Mutating a nanobody against a Roseburia KOW domain-containing protein

The target was a KOW domain-containing protein from Roseburia: MYLARVKAGHDRNQYYVVQSQDEKFVYLVNGTTRTCDRPRKKSYKHVQLVKKLPQEVLEAVNKPGLTENAKAAKLIKAYGQYILTRKD

The starting nanobody, numbered sequentially rather than by an antibody scheme, was: EVQLVESGGGVVQPGGSLRLSCAASGFTLSRSYMYWYRQAAGIERELIAAIGFDGTTKYVDSVKGRFTISRDNSENTMYLQMNSLRAEDTGLYYCARAPFVVENLENPADLLSWGQGTLVTVSS

All structures and binding effects here were computed, and experiments might show something different.

The first step was V101W, in the binder's CDR3 loop. Predicted recognition of the target was poorer than in the reference, meaning the best design so far, here the starting nanobody. Valine had formed backbone-to-backbone hydrogen bonds with target strand residues Y2 and V18, and packed against them, S20 and Q21. The variant could not be placed reliably, perhaps because tryptophan was too bulky for such a close approach.

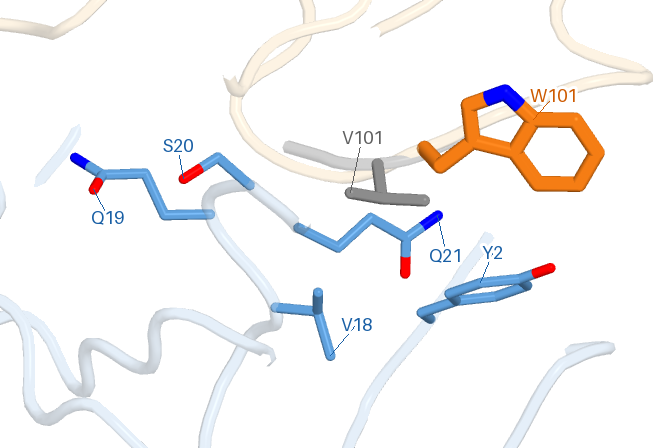
V101W beside target Y2 and V18 to Q21, with the old side chain gray, the new one orange and target residues blue. In every panel, a dashed line is a polar contact in that particular model; the discussion ignores those that don't recur across predictions.

The next step paired V101Y with E103N, also in CDR3, and was predicted to reduce affinity. Both original residues had touched target Y2, and without them the binding geometry was uncertain. Another large ring at 101 may have been the problem, but its effect could not be separated from that of E103N.

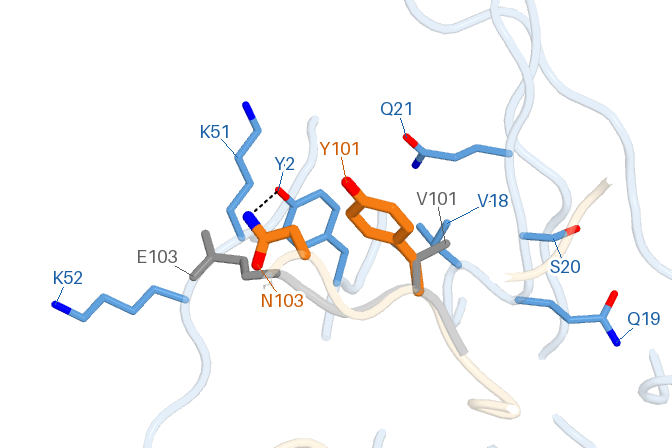
V101Y and E103N, with target Y2, V18 to Q21, K51 and K52.

R31K in CDR1, together with D110M in CDR3, made modelled binding weaker. R31 had rested against target Y27, while the backbone of D110 had hydrogen-bonded to target K71. Lysine preserved a positive charge and methionine removed a negative one, but there was no trustworthy structure to show which change mattered.

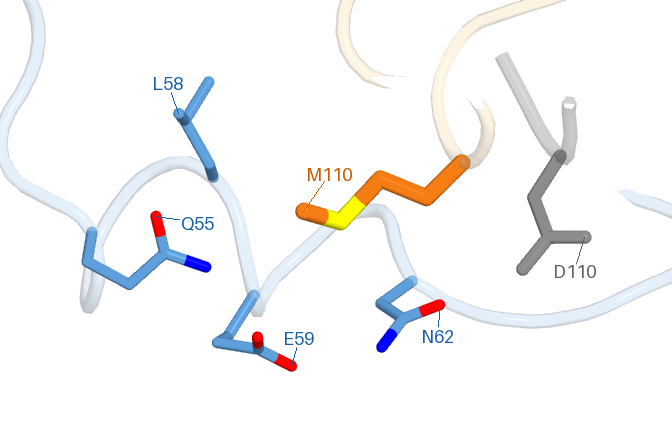
D110M, shown with target Q55, L58, E59 and N62.

R31T was then examined alone, and it diminished predicted binding. The nanobody had no clear placement on the target. Arginine can lie along an aromatic ring, and the much shorter threonine may have been unable to reproduce that contact with target Y27.

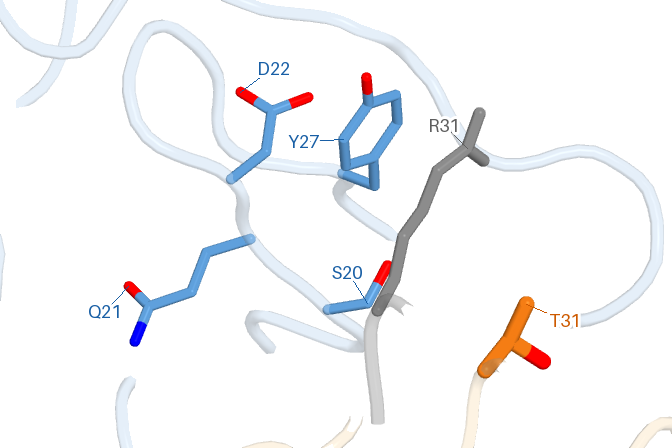
R31T, with target S20, Q21, D22 and Y27.

The computed outcome for R31H with V101T was a loss against the reference. Histidine shortened the side chain that had reached target Y27, and threonine put a hydroxyl where valine had packed near target Y2 and V18. Either could have been costly, and the modelled complex was too uncertain to say.

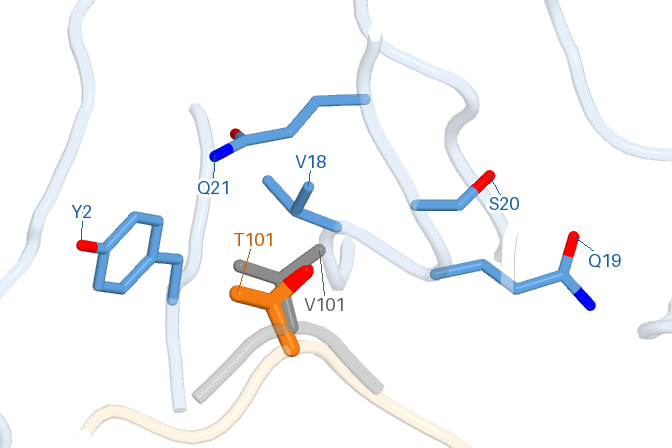
V101T, with target Y2 and V18 to Q21.

The F53L variant, altered in CDR2, seemed a weaker binder when modelled with the target. Phenylalanine had lain against target Q21 and D22, where a strand runs into a loop. Leucine gave no dependable arrangement, hinting that a flat ring suited this surface better than a branched chain. The starting design remained the reference.

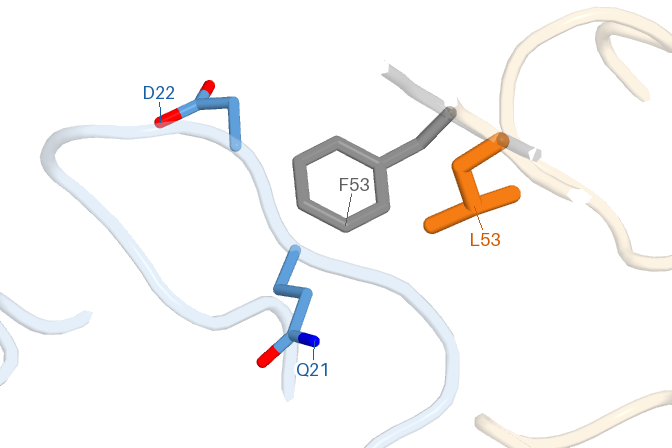
F53L, with target Q21 and D22.

With S32F in CDR1, predicted recognition of the target was greatly improved. Serine had made no consistent contact, whereas phenylalanine packed against target strand residues Q19 and S20. Even polar residues offer carbon and backbone surface for a ring to cover, and the gain probably came from putting an idle position to that use. This variant became the reference.

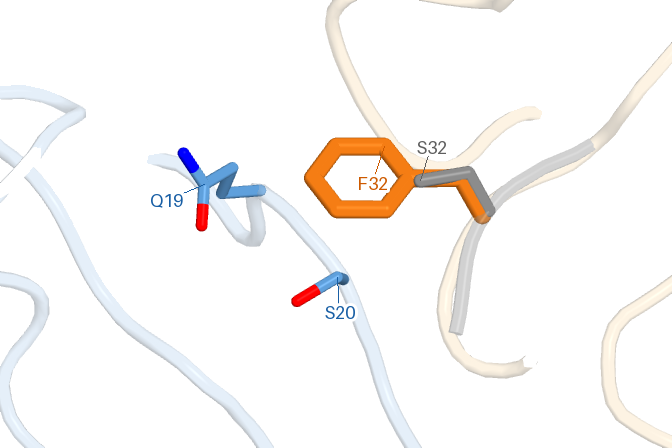
S32F, with target Q19 and S20.

F53R was predicted to reduce affinity sharply. The ring that had covered target Q21 and D22 gave way to a flexible, charged chain, and no convincing complex emerged. Arginine might look like a natural partner for the acidic D22, but a nearby opposite charge does not guarantee a salt bridge.

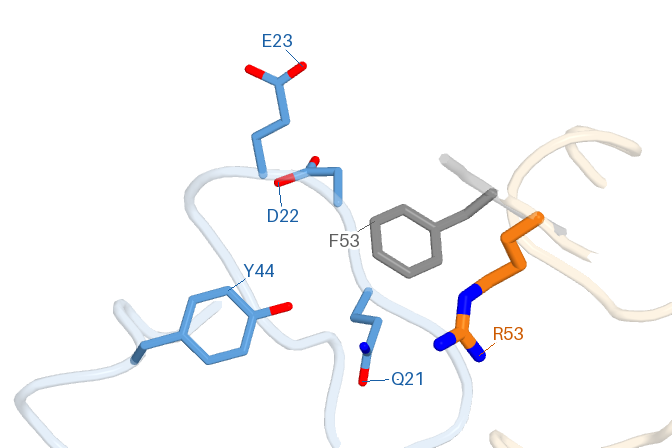
F53R, with target Q21, D22, E23 and Y44.

P99T and V101W, both in CDR3, together made computed binding much weaker. Proline had touched E68 on a target helix, and valine had held the target strands around Y2 and V18. Both contact points were therefore altered at once, and the variant's position was too doubtful to apportion blame.

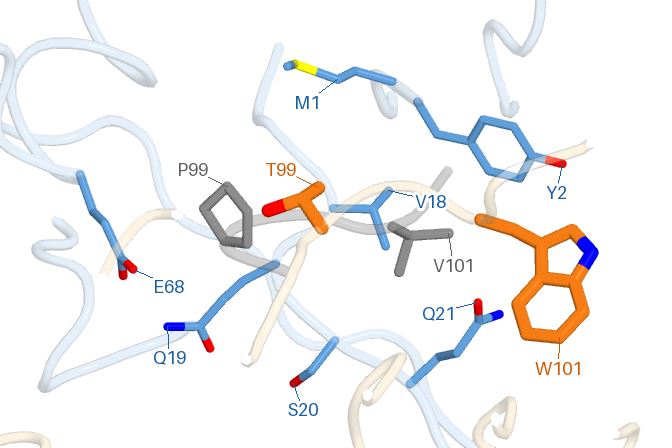
P99T and V101W laid onto the earlier design's pose, with target M1, Y2, V18 to Q21 and E68.

Next, V101W was examined by itself in the design carrying F32. It greatly diminished predicted binding and again left the placement unresolved. Tryptophan was thus enough for a large loss without P99T, plausibly because it crowded the backbone pairing at target V18.

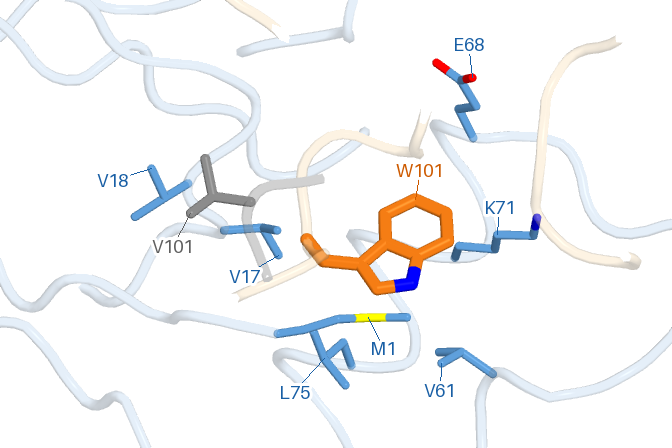
V101W laid onto the earlier design's pose, with target M1, V17, V18, V61, E68, K71 and L75.

For F100V in CDR3, the predicted outcome was a large loss. Phenylalanine had nestled among target M1, strand residue V17 and helix residues K71 and A72. Valine is also hydrophobic, but was probably too small to span that space, and the variant had no well-defined binding mode.

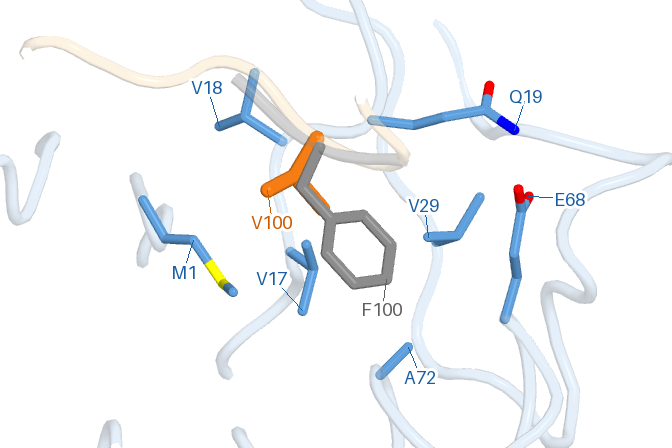
F100V, with target M1, V17 to Q19, V29, E68 and A72.

Modelled with the target, the R31Q variant appeared to be a far weaker binder. In the reference, R31 paired its backbone with that of target Q21 and packed against Q21 and Y27. Glutamine kept all of this, so the contacts did not explain the loss. The reference still carried only S32F.

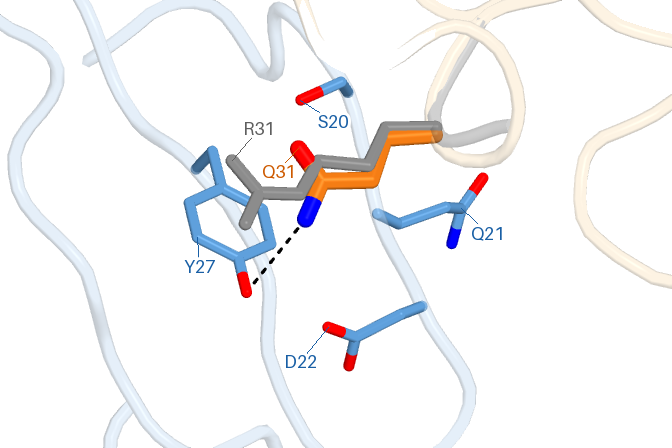
R31Q, with target S20, Q21, D22 and Y27.

In the P99S variant, predicted recognition was better than in the reference. Serine kept proline's packing against target E68 and added a hydrogen bond to it. Proline has no donor to offer a carboxylate, so this bond was a likely source of the gain. Nearby, the binder's backbone hydrogen bond to target K71 moved from L111 to D110. P99S was carried forward.

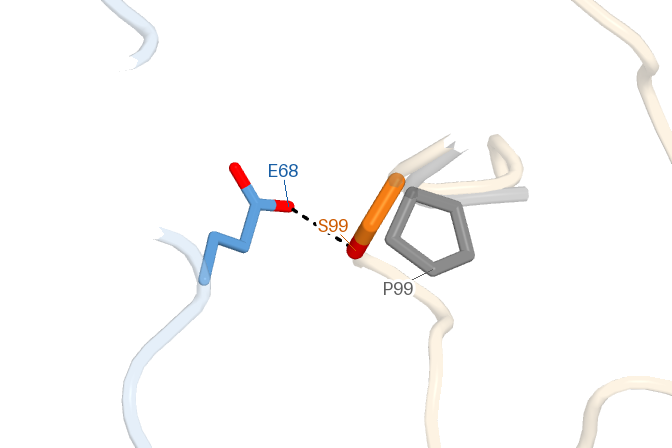
P99S, with target E68.

The combination of F32T and S99R was computed to lower affinity. R99 stayed against target E68, formed a salt bridge with it and hydrogen-bonded to the backbone of target L66. Binder F100 also reached target C36, and D110 traded its backbone bond to target K71 for a salt bridge. T32, however, lost the ring's packing on target Q19 and S20. Given the earlier effect of S32F, that loss probably outweighed the additions, though R99 was never tested alone. Neither mutation was kept.

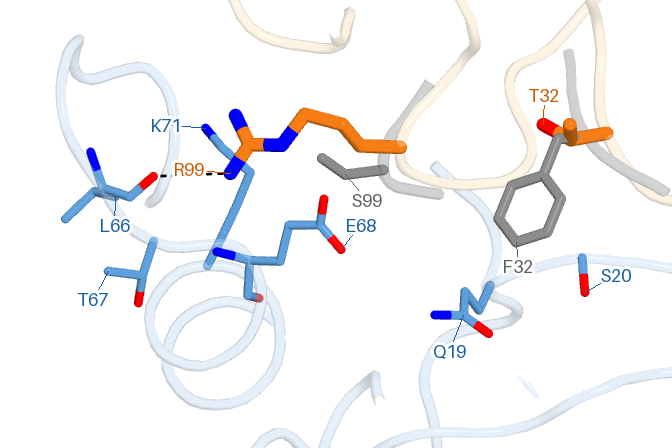
F32T and S99R, with target Q19, S20, L66 to E68 and K71.

S99F with L111S, both in CDR3, made predicted binding stronger. F99 gave up serine's hydrogen bond but packed against both E68 and K71 on the target helix, whose long side chains offer carbon surface beneath their charged tips. S111 exchanged leucine's packing on target M1 and K71 for a hydrogen bond to K71, while the backbone bond from binder D110 disappeared. The ring and the hydroxyl may have suited different parts of that lysine, but neither could be credited alone. Both entered the reference.

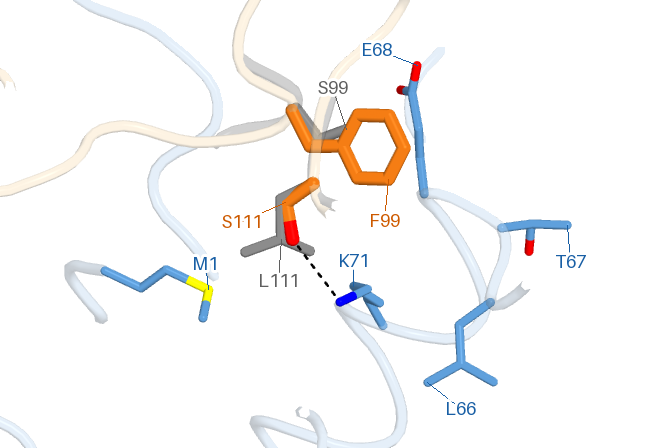
S99F and L111S, with target M1, L66 to E68 and K71.

The following step examined V101F with the reversal S111L, and the pair diminished modelled binding. F101 kept valine's backbone bonds, by now with target V18 and Q19, but lost touch with target S20. L111 packed against target M1, V61 and K71 in place of serine's hydrogen bond. Elsewhere, binder E103, P108 and D110 gained interactions with target Y2, N62 and K71 respectively, while S113 lost its hydrogen bond to target E68. New contacts did not add up to a better design, and either mutation could have been responsible.

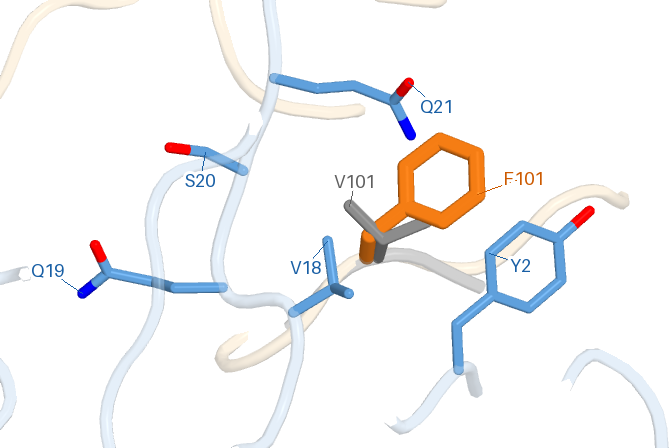
V101F, with target Y2 and V18 to Q21.

Against the unchanged reference, F53L with V101Y came out as a large predicted loss. L53 only grazed target Q21 and no longer covered D22. Y101 preserved the backbone pairing and hydrogen-bonded to target Q21, but lost contact with S20. Binder R31 also lost its backbone bond and packing with Q21. The pair seemed to loosen the hold of CDR1 and CDR2 on this end of the strand, and was not kept.

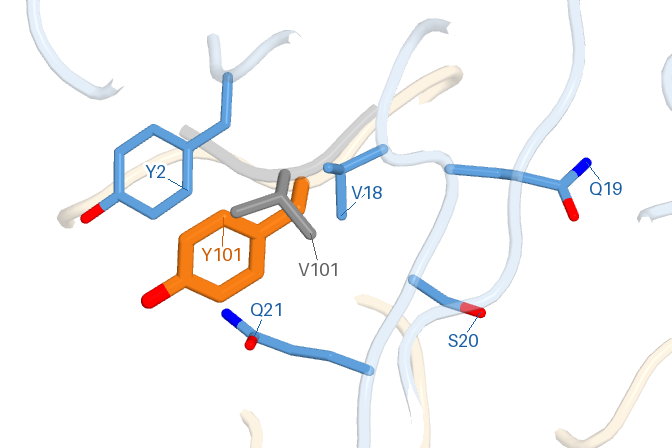
V101Y, with target Y2 and V18 to Q21.

The V101A variant looked like a stronger binder in the modelled complex. Alanine no longer touched target S20 or Q21, but retained the packing on Y2 and V18 and the backbone bonds with V18 and Q19. The backbone of binder V102 gained a hydrogen bond to target Y2, while S113 lost its bond to target E68. A smaller side chain may have let the loop settle more comfortably against the strands. V101A was kept.

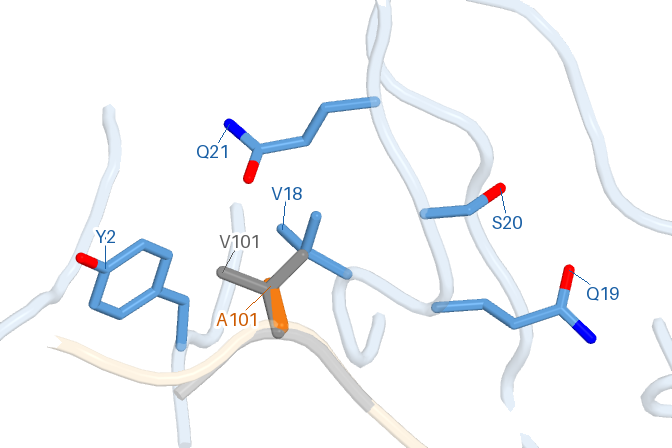
V101A, with target Y2 and V18 to Q21.

The best design overall combined S32F, P99F, V101A and L111S, and was predicted to bind far better than the start, with a confidently modelled interface. Its sequence was: EVQLVESGGGVVQPGGSLRLSCAASGFTLSRFYMYWYRQAAGIERELIAAIGFDGTTKYVDSVKGRFTISRDNSENTMYLQMNSLRAEDTGLYYCARAFFAVENLENPADSLSWGQGTLVTVSS

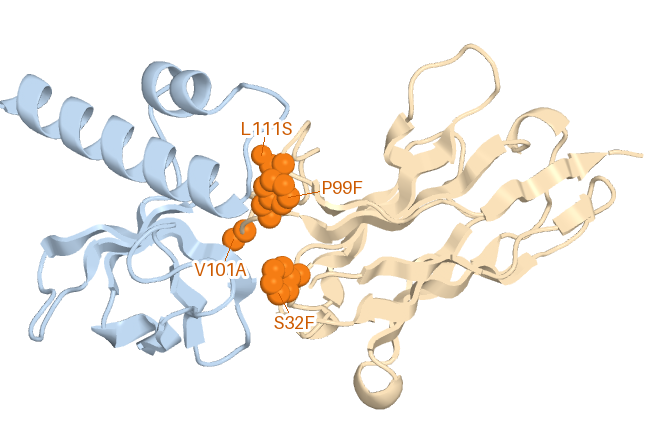
The whole final complex, with the target pale blue, the binder pale orange and the side chains that differ from the start as orange spheres.

Taken together, the predictions favored a binder that paired its backbone with the target strand from V18 to Q21, through positions 101 and 31, and placed aromatic rings around that pairing. F32 covered target Q19 and S20 and gave the only large gain. F53 covered target Q21 and D22, and F100 sat among target M1, V17 and the helix. Arginine fared best at 31, beside target Y27, although its contacts did not fully explain why. Position 101 did best with a small alanine.

At the target helix, the predictions favored a mix of packing and polar contacts. Binder R97, which was never varied, formed a salt bridge with target E68. Serine beat proline at 99, and phenylalanine there did better still when accompanied by a serine at 111 that hydrogen-bonded to target K71.

The changes to avoid, on these predictions, were shrinking F100, giving up the rings at 32 or 53, replacing R31 and putting a large aromatic residue at 101. That last warning was clearest for tryptophan, since phenylalanine and tyrosine were only tried there alongside other mutations.